Mutating a nanobody against an alphaproteobacterial cold-shock protein

The nanobody covered a face of the cold-shock protein where beta strands displayed a cluster of aromatic side chains, bordered by charged and polar residues on strands, loops and a short helix.

Target sequence: MSTGTVKWFNATKGYGFIQPEEGGADVFVHISDVQRSGLTGLQDGQRISFEVQRGNQGKLSAFNLTAE

Starting nanobody: EVQVVESGGGLVQPGGSLRLSCAASGFTEDLLDLAMAWYRQAPGNQHERVAIIRNEGPPEYPDSVKGRFTISRDNAKNTGYLQMNSLKSEDTAVYYCARDVYDVRLMNFYKYWGQGTQVTVSS

Folding the sequences together gives this model.
Amino acid sequence: MSTGTVKWFNATKGYGFIQPEEGGADVFVHISDVQRSGLTGLQDGQRISFEVQRGNQGKLSAFNLTAE
Amino acid sequence: EVQVVESGGGLVQPGGSLRLSCAASGFTEDLLDLAMAWYRQAPGNQHERVAIIRNEGPPEYPDSVKGRFTISRDNAKNTGYLQMNSLKSEDTAVYYCARDVYDVRLMNFYKYWGQGTQVTVSS
């Protein structure tokens, strides 16, 4: 379980990035995972809790999101 | 299927300039084009990233090319450029364009590379 701040989220493009509180690389989030978490979207600057999935190329994506 | 094609390489004298192009095709609605980057590889060396531009934030360059190389995208989607000025012999390499992509259907990340374009800086 990680926490961070939504760096930006574009609902029209359907994705955004979360800046982890502990630092490090931004974590990608797709709108399908936002909706699967019971949320309608994310707002820039929103604090959020999430789990991290490791994908190809060492890239990170967020799932199981919980609004603070 | 995403295809990436570089062009614009060639032979140039030290101090000269070249503009490389990176055209991509095959993007579907399920594919997100997250970033464009340029890499180079000289014989016997590993790939060195020389520029990256993302959908947000400024372009990034290593110190070896900062101030001389400029990455950009035009208003036409799926095409971008690397402007290389004040070229030096150490810039001689094959230059590759790469696209970082997220596939919504597969829920995963992919990198698509072109075949490369040769840049030779020689007096």

No binding experiment stands behind what follows; structures and outcomes alike are predictions. Residues are numbered sequentially along each chain, without an antibody numbering scheme. Each step mutated the parent, meaning the best design up to that point, within its three binding loops, CDR1 to CDR3.

1. The first step tried L32->F/Y110->F, and predicted binding to the target dropped sharply. In the parent, L32 of CDR1 rested against target H30, while Y110 of CDR3 only grazed target N56. The variant could not be placed reliably on the target, so its new contacts were unknown. A rigid ring at position 32 may have crowded the histidine, but the two mutations could not be judged apart. Neither was kept.

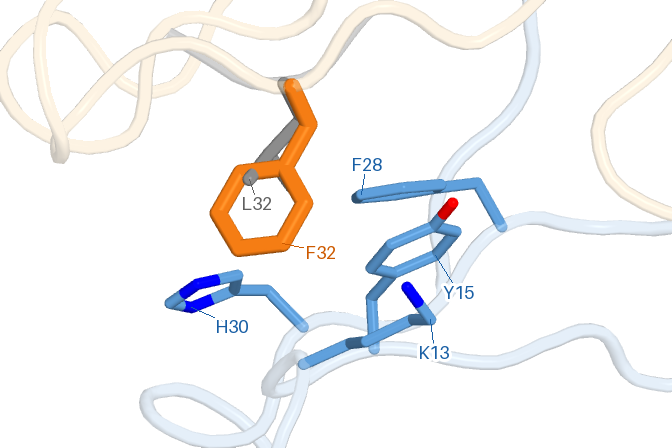
L32->F overlaid on the parent's pose, with the old side chain gray, the new one orange, and target K13, Y15, F28 and H30 blue. Each close-up shows one of several predicted models, with close polar atoms joined by dashes; the text goes by what most predictions agree on, which may be fewer bonds.

2. Judged against the parent, L34->V conferred greatly diminished predicted binding. This CDR1 leucine had lain against target Y15 and F28, and the valine variant found no dependable binding position. Valine is also hydrophobic, but it is shorter and branches nearer the backbone, so it probably could not cover both rings. The leucine stayed.

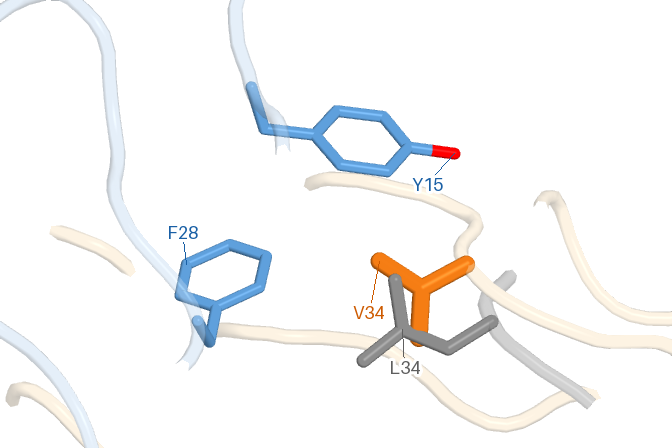
L34->V beside target Y15 and F28.

3. In the E56->T/F109->M variant, modelled recognition of the target was far poorer. The binder's E56, in CDR2, had leaned on target W8. Its F109, in CDR3, had nestled among target F28, K59 and S61 and made a backbone hydrogen bond to target N56. No trustworthy complex emerged. Shortening the first side chain and removing the ring from the second could each have cost packing, and the pair was discarded.

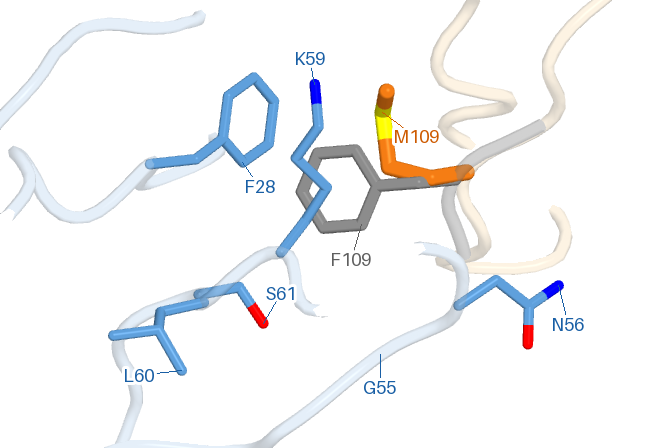
F109->M overlaid on the parent's pose, near target F28, N56, K59 and S61.

4. When Y102->R/F109->Y was introduced, the predicted complex was much weaker. Both CDR3 rings had touched target F28, with Y102 also meeting target H30. Arginine brought a charge to this aromatic patch, and tyrosine added a hydroxyl where room may have been limited. With no credible placement for the variant, either remained a possible cause, and the parent stood.

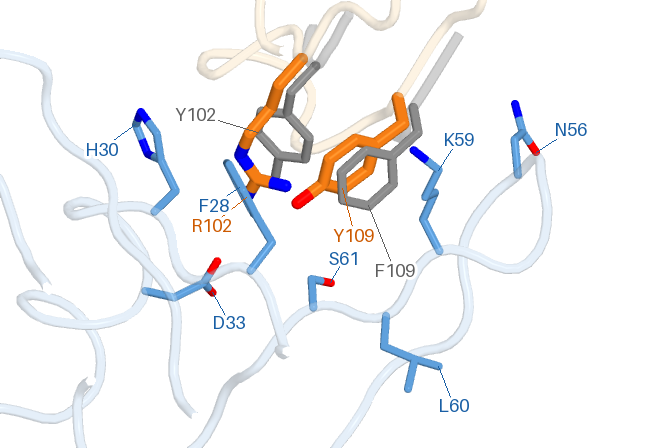
Y102->R/F109->Y superimposed on the parent's pose, with target F28, H30, D33 and K59.

5. The E56->N/F109->L mutant looked like a large step backward in predicted binding. Whether binder position 56 still reached target W8, or position 109 its site around target F28, could not be read from the uncertain model. Leucine preserved hydrophobicity without a flat ring, and asparagine was shorter than glutamate and uncharged. Either difference might have mattered, and both mutations were dropped.

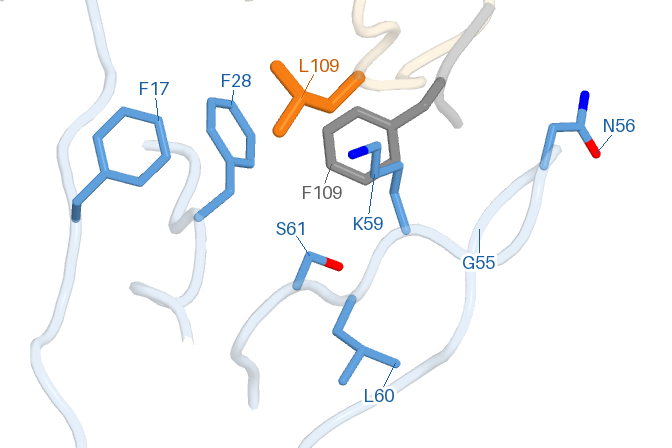
F109->L among target F17, F28, N56, K59 and S61.

6. Relative to the parent, Y102->I made the nanobody a far poorer predicted binder. The tyrosine had lain against target F28 and H30, and without it no convincing arrangement was found. A branched aliphatic side chain offers no broad face to neighboring rings, which suggested that hydrophobicity alone was insufficient here. Y102 was retained.

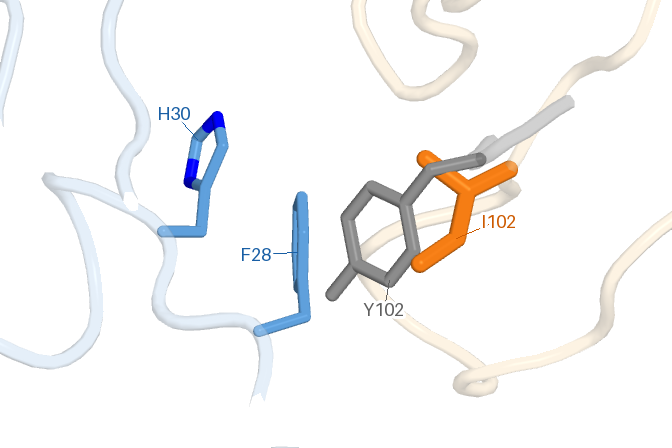
Y102->I next to target F28 and H30.

7. This step tried N108->H/K111->S, and computed binding fell steeply. In CDR3, N108 had pressed against target N56, hydrogen bonding to both its backbone and its side chain, while K111 had lain along target Q57. The variant had no reliable docking position and was set aside. Histidine may have misaligned the hydrogen bonds, or serine may have been too short to reach the glutamine.

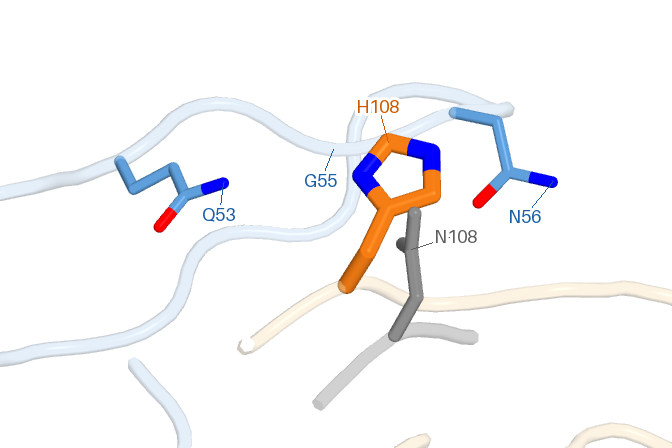
N108->H near target Q53, G55 and N56.

8. Compared with the parent, M107->W/F109->I conferred much lower expected affinity. The binder's M107, in CDR3, had only brushed target D33, R36 and Q53, whereas F109 had been well surrounded. A bulky tryptophan beside polar residues and an isoleucine replacing a ring were both plausible liabilities, but the model was too uncertain to distinguish them. The parent was unchanged.

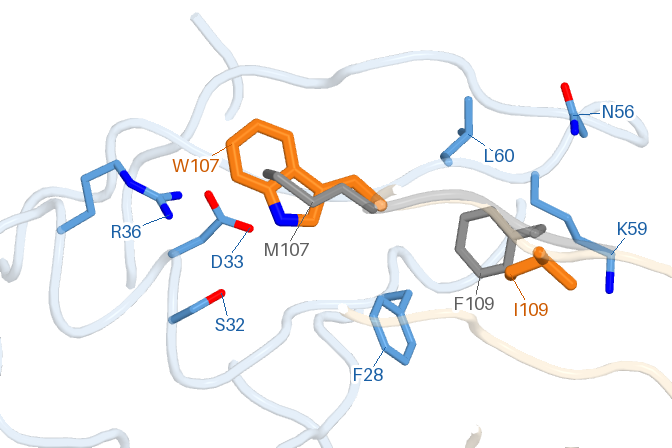
M107->W/F109->I laid over the parent's pose, with target F28, D33, R36 and K59.

9. In the L32->D variant, predicted recognition was much poorer. The leucine had offered a nonpolar surface to target H30, and no settled complex showed what aspartate did instead. Burying a carboxylate at the edge of an aromatic patch means stripping away its water, probably with too little in return. The mutation was rejected.

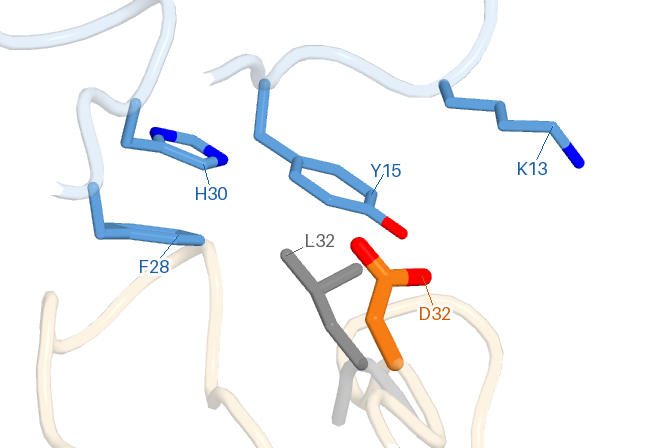
L32->D overlaid on the parent's pose, beside target K13, Y15, F28 and H30.

10. When Y102->T was introduced, the modelled complex was far weaker, and its geometry became uncertain. Threonine retained a hydroxyl but was likely too small to span target F28 and H30 as the tyrosine ring had. It was not carried forward.

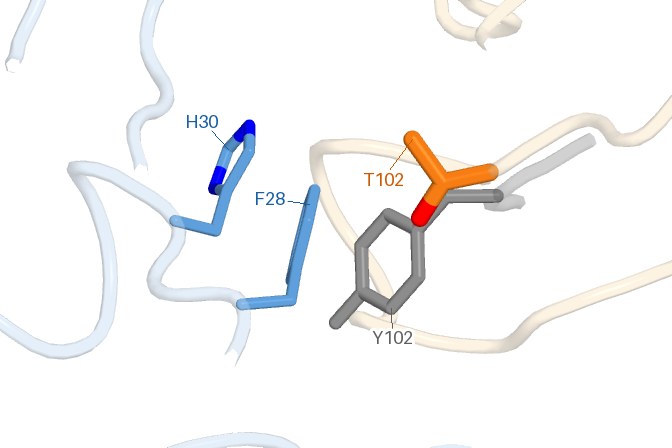
Y102->T superimposed on the parent's pose, with target F28 and H30.

11. Frankly, the F109->M mutant looked like a major setback in the predictions. The parent's packing against target F28, K59 and S61 gave way to no dependable complex. This isolated one mutation from step 3 and showed that it sufficed for a large loss, leaving the effect of E56->T unknown. Flexible methionine apparently could not stand in for the rigid ring, so F109 stayed.

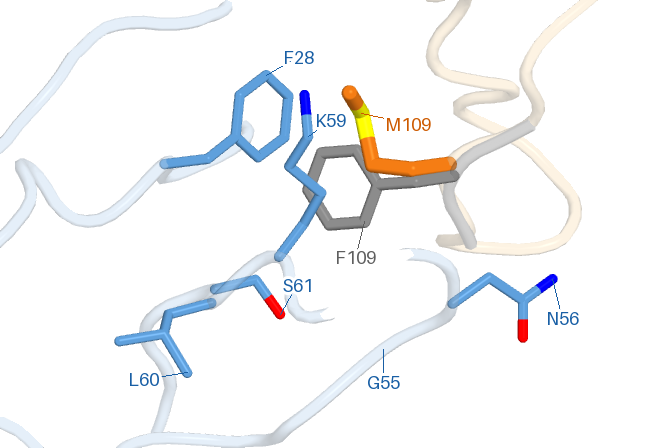
F109->M laid over the parent's pose, among target F28, K59, L60 and S61.

12. Relative to the parent, Y102->F made the nanobody a much poorer binder by computation. The ring that had met target F28 and H30 was preserved, yet the variant could not be positioned with confidence. Only the hydroxyl was gone, and it had shown no hydrogen bond to the target, so the contacts did not explain this result. Tyrosine was kept.

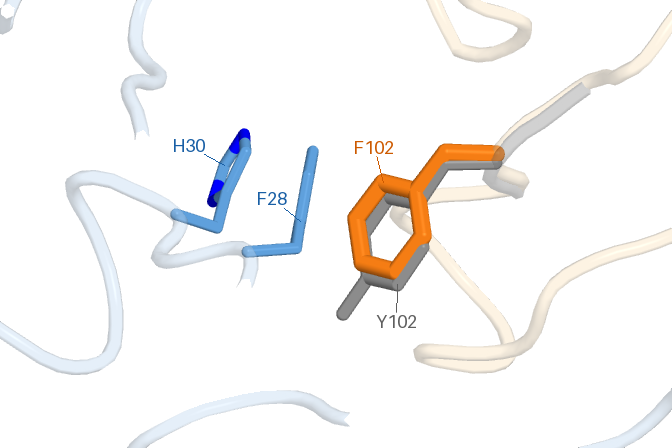
Y102->F overlaid on the parent's pose, next to target F28 and H30.

13. This step tried Y102->E/N108->L, and modelled binding dropped a long way. Glutamate replaced the ring facing target F28 and H30 with a charge, while leucine removed the amide that had lain beside target N56. Either could have undermined the interface, and no reliable structure told them apart. The starting design remained the parent.

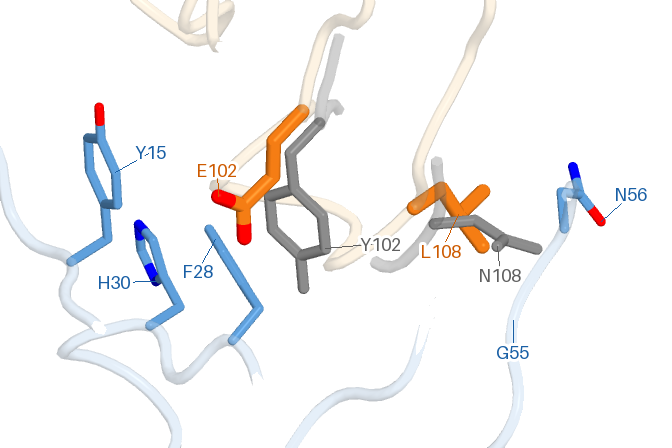
Y102->E/N108->L superimposed on the parent's pose, near target Y15, F28, H30 and N56.

14. Judged against the parent, M107->R conferred greatly improved predicted binding. Where methionine had skimmed target D33, R36 and Q53, arginine formed a salt bridge with D33. That pairing apparently outweighed the like charge of nearby target R36. Elsewhere, binder F109 gained contact with target L60, and binder N108 lost its hydrogen bond to the side chain of target N56 while keeping the one to its backbone. This variant became the parent.

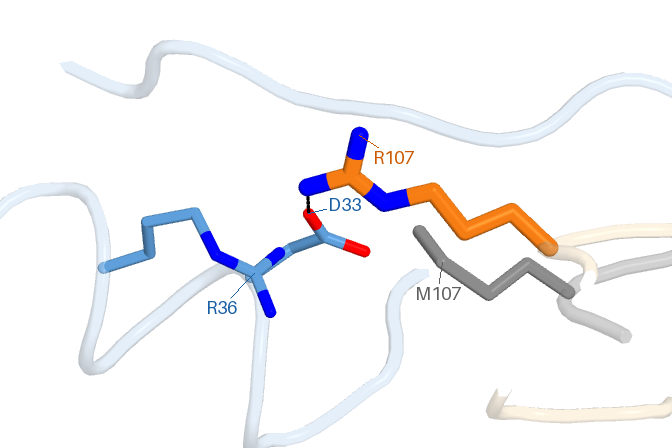
M107->R beside target D33 and R36.

15. In the N55->D/V104->D variant, predicted recognition was better. In CDR2, N55 had made a hydrogen bond to target Y15 and a backbone hydrogen bond to target K13. Aspartate kept the first, exchanged the second for a salt bridge with K13, and settled against both residues. In CDR3, D104 preserved valine's contact with target H30 and added a hydrogen bond to target S32, though it sat near the like charge of target D33. Binder L32 also gained contact with target F28. Either mutation could have supplied the benefit, and both joined R107 in the new parent.

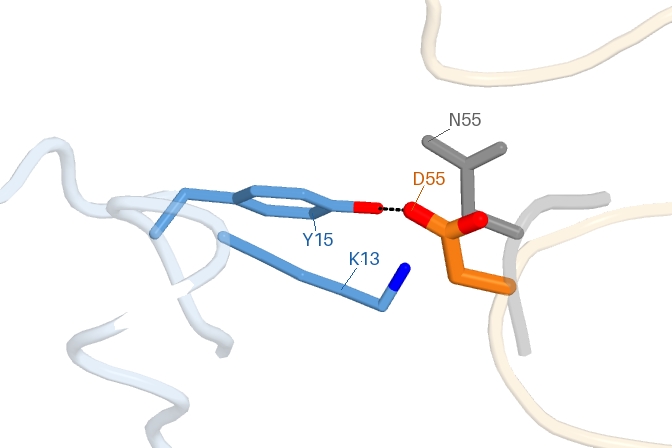
N55->D with target K13 and Y15.

16. When N108->R/Y110->L was introduced, the computed complex was far weaker. Binder N108 had packed against target N56 and bonded to its backbone, but arginine hardly reached it. Leucine lost the tyrosine's faint contacts with target N56 and Q57. Neighbors suffered too, as binder F109 lost target L60 and S61, and binder K111 lost target Q57. This stretch of CDR3 seemed to have loosened, though neither mutation could be singled out, and neither was kept.

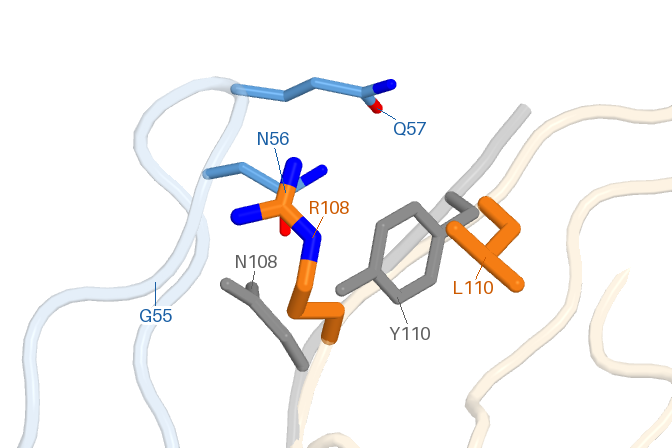
N108->R/Y110->L near target G55, N56 and Q57.

The best design in the series was that of step 15, carrying N55->D/V104->D/M107->R. It ranked far above the start in predicted binding, with a confidently modelled interface.

Final nanobody: EVQVVESGGGLVQPGGSLRLSCAASGFTEDLLDLAMAWYRQAPGNQHERVAIIRDEGPPEYPDSVKGRFTISRDNAKNTGYLQMNSLKSEDTAVYYCARDVYDDRLRNFYKYWGQGTQVTVSS

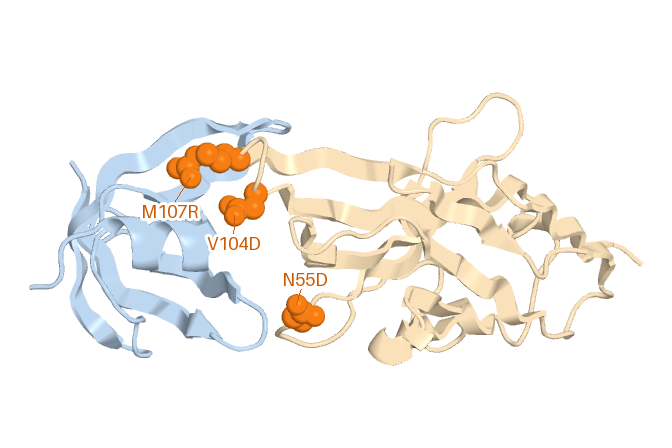
The whole final complex, with the target pale blue, the binder pale orange, and side chains that differ from the start as orange spheres.

The predictions favored a binder that covered target Y15, F28 and H30 with closely fitting side chains: leucines at binder positions 32 and 34, tyrosine at 102 and phenylalanine at 109. They argued against a negative charge at 32, and against even conservative substitutions such as L34->V, Y102->F and F109->M.

Around that core, they favored complementary polar groups, most clearly arginine at binder position 107 facing target D33. Aspartates at 55 and 104, facing target K13 and S32 respectively, were supported only as a pair. Binder E56, N108 and K111 seemed worth preserving against target W8, N56 and Q57, although none was mutated alone, and the salt bridge from binder D100 to target K59 went untested. Overall, the predictions favored leaving the aromatic and leucine packing intact while pairing charges at its rim.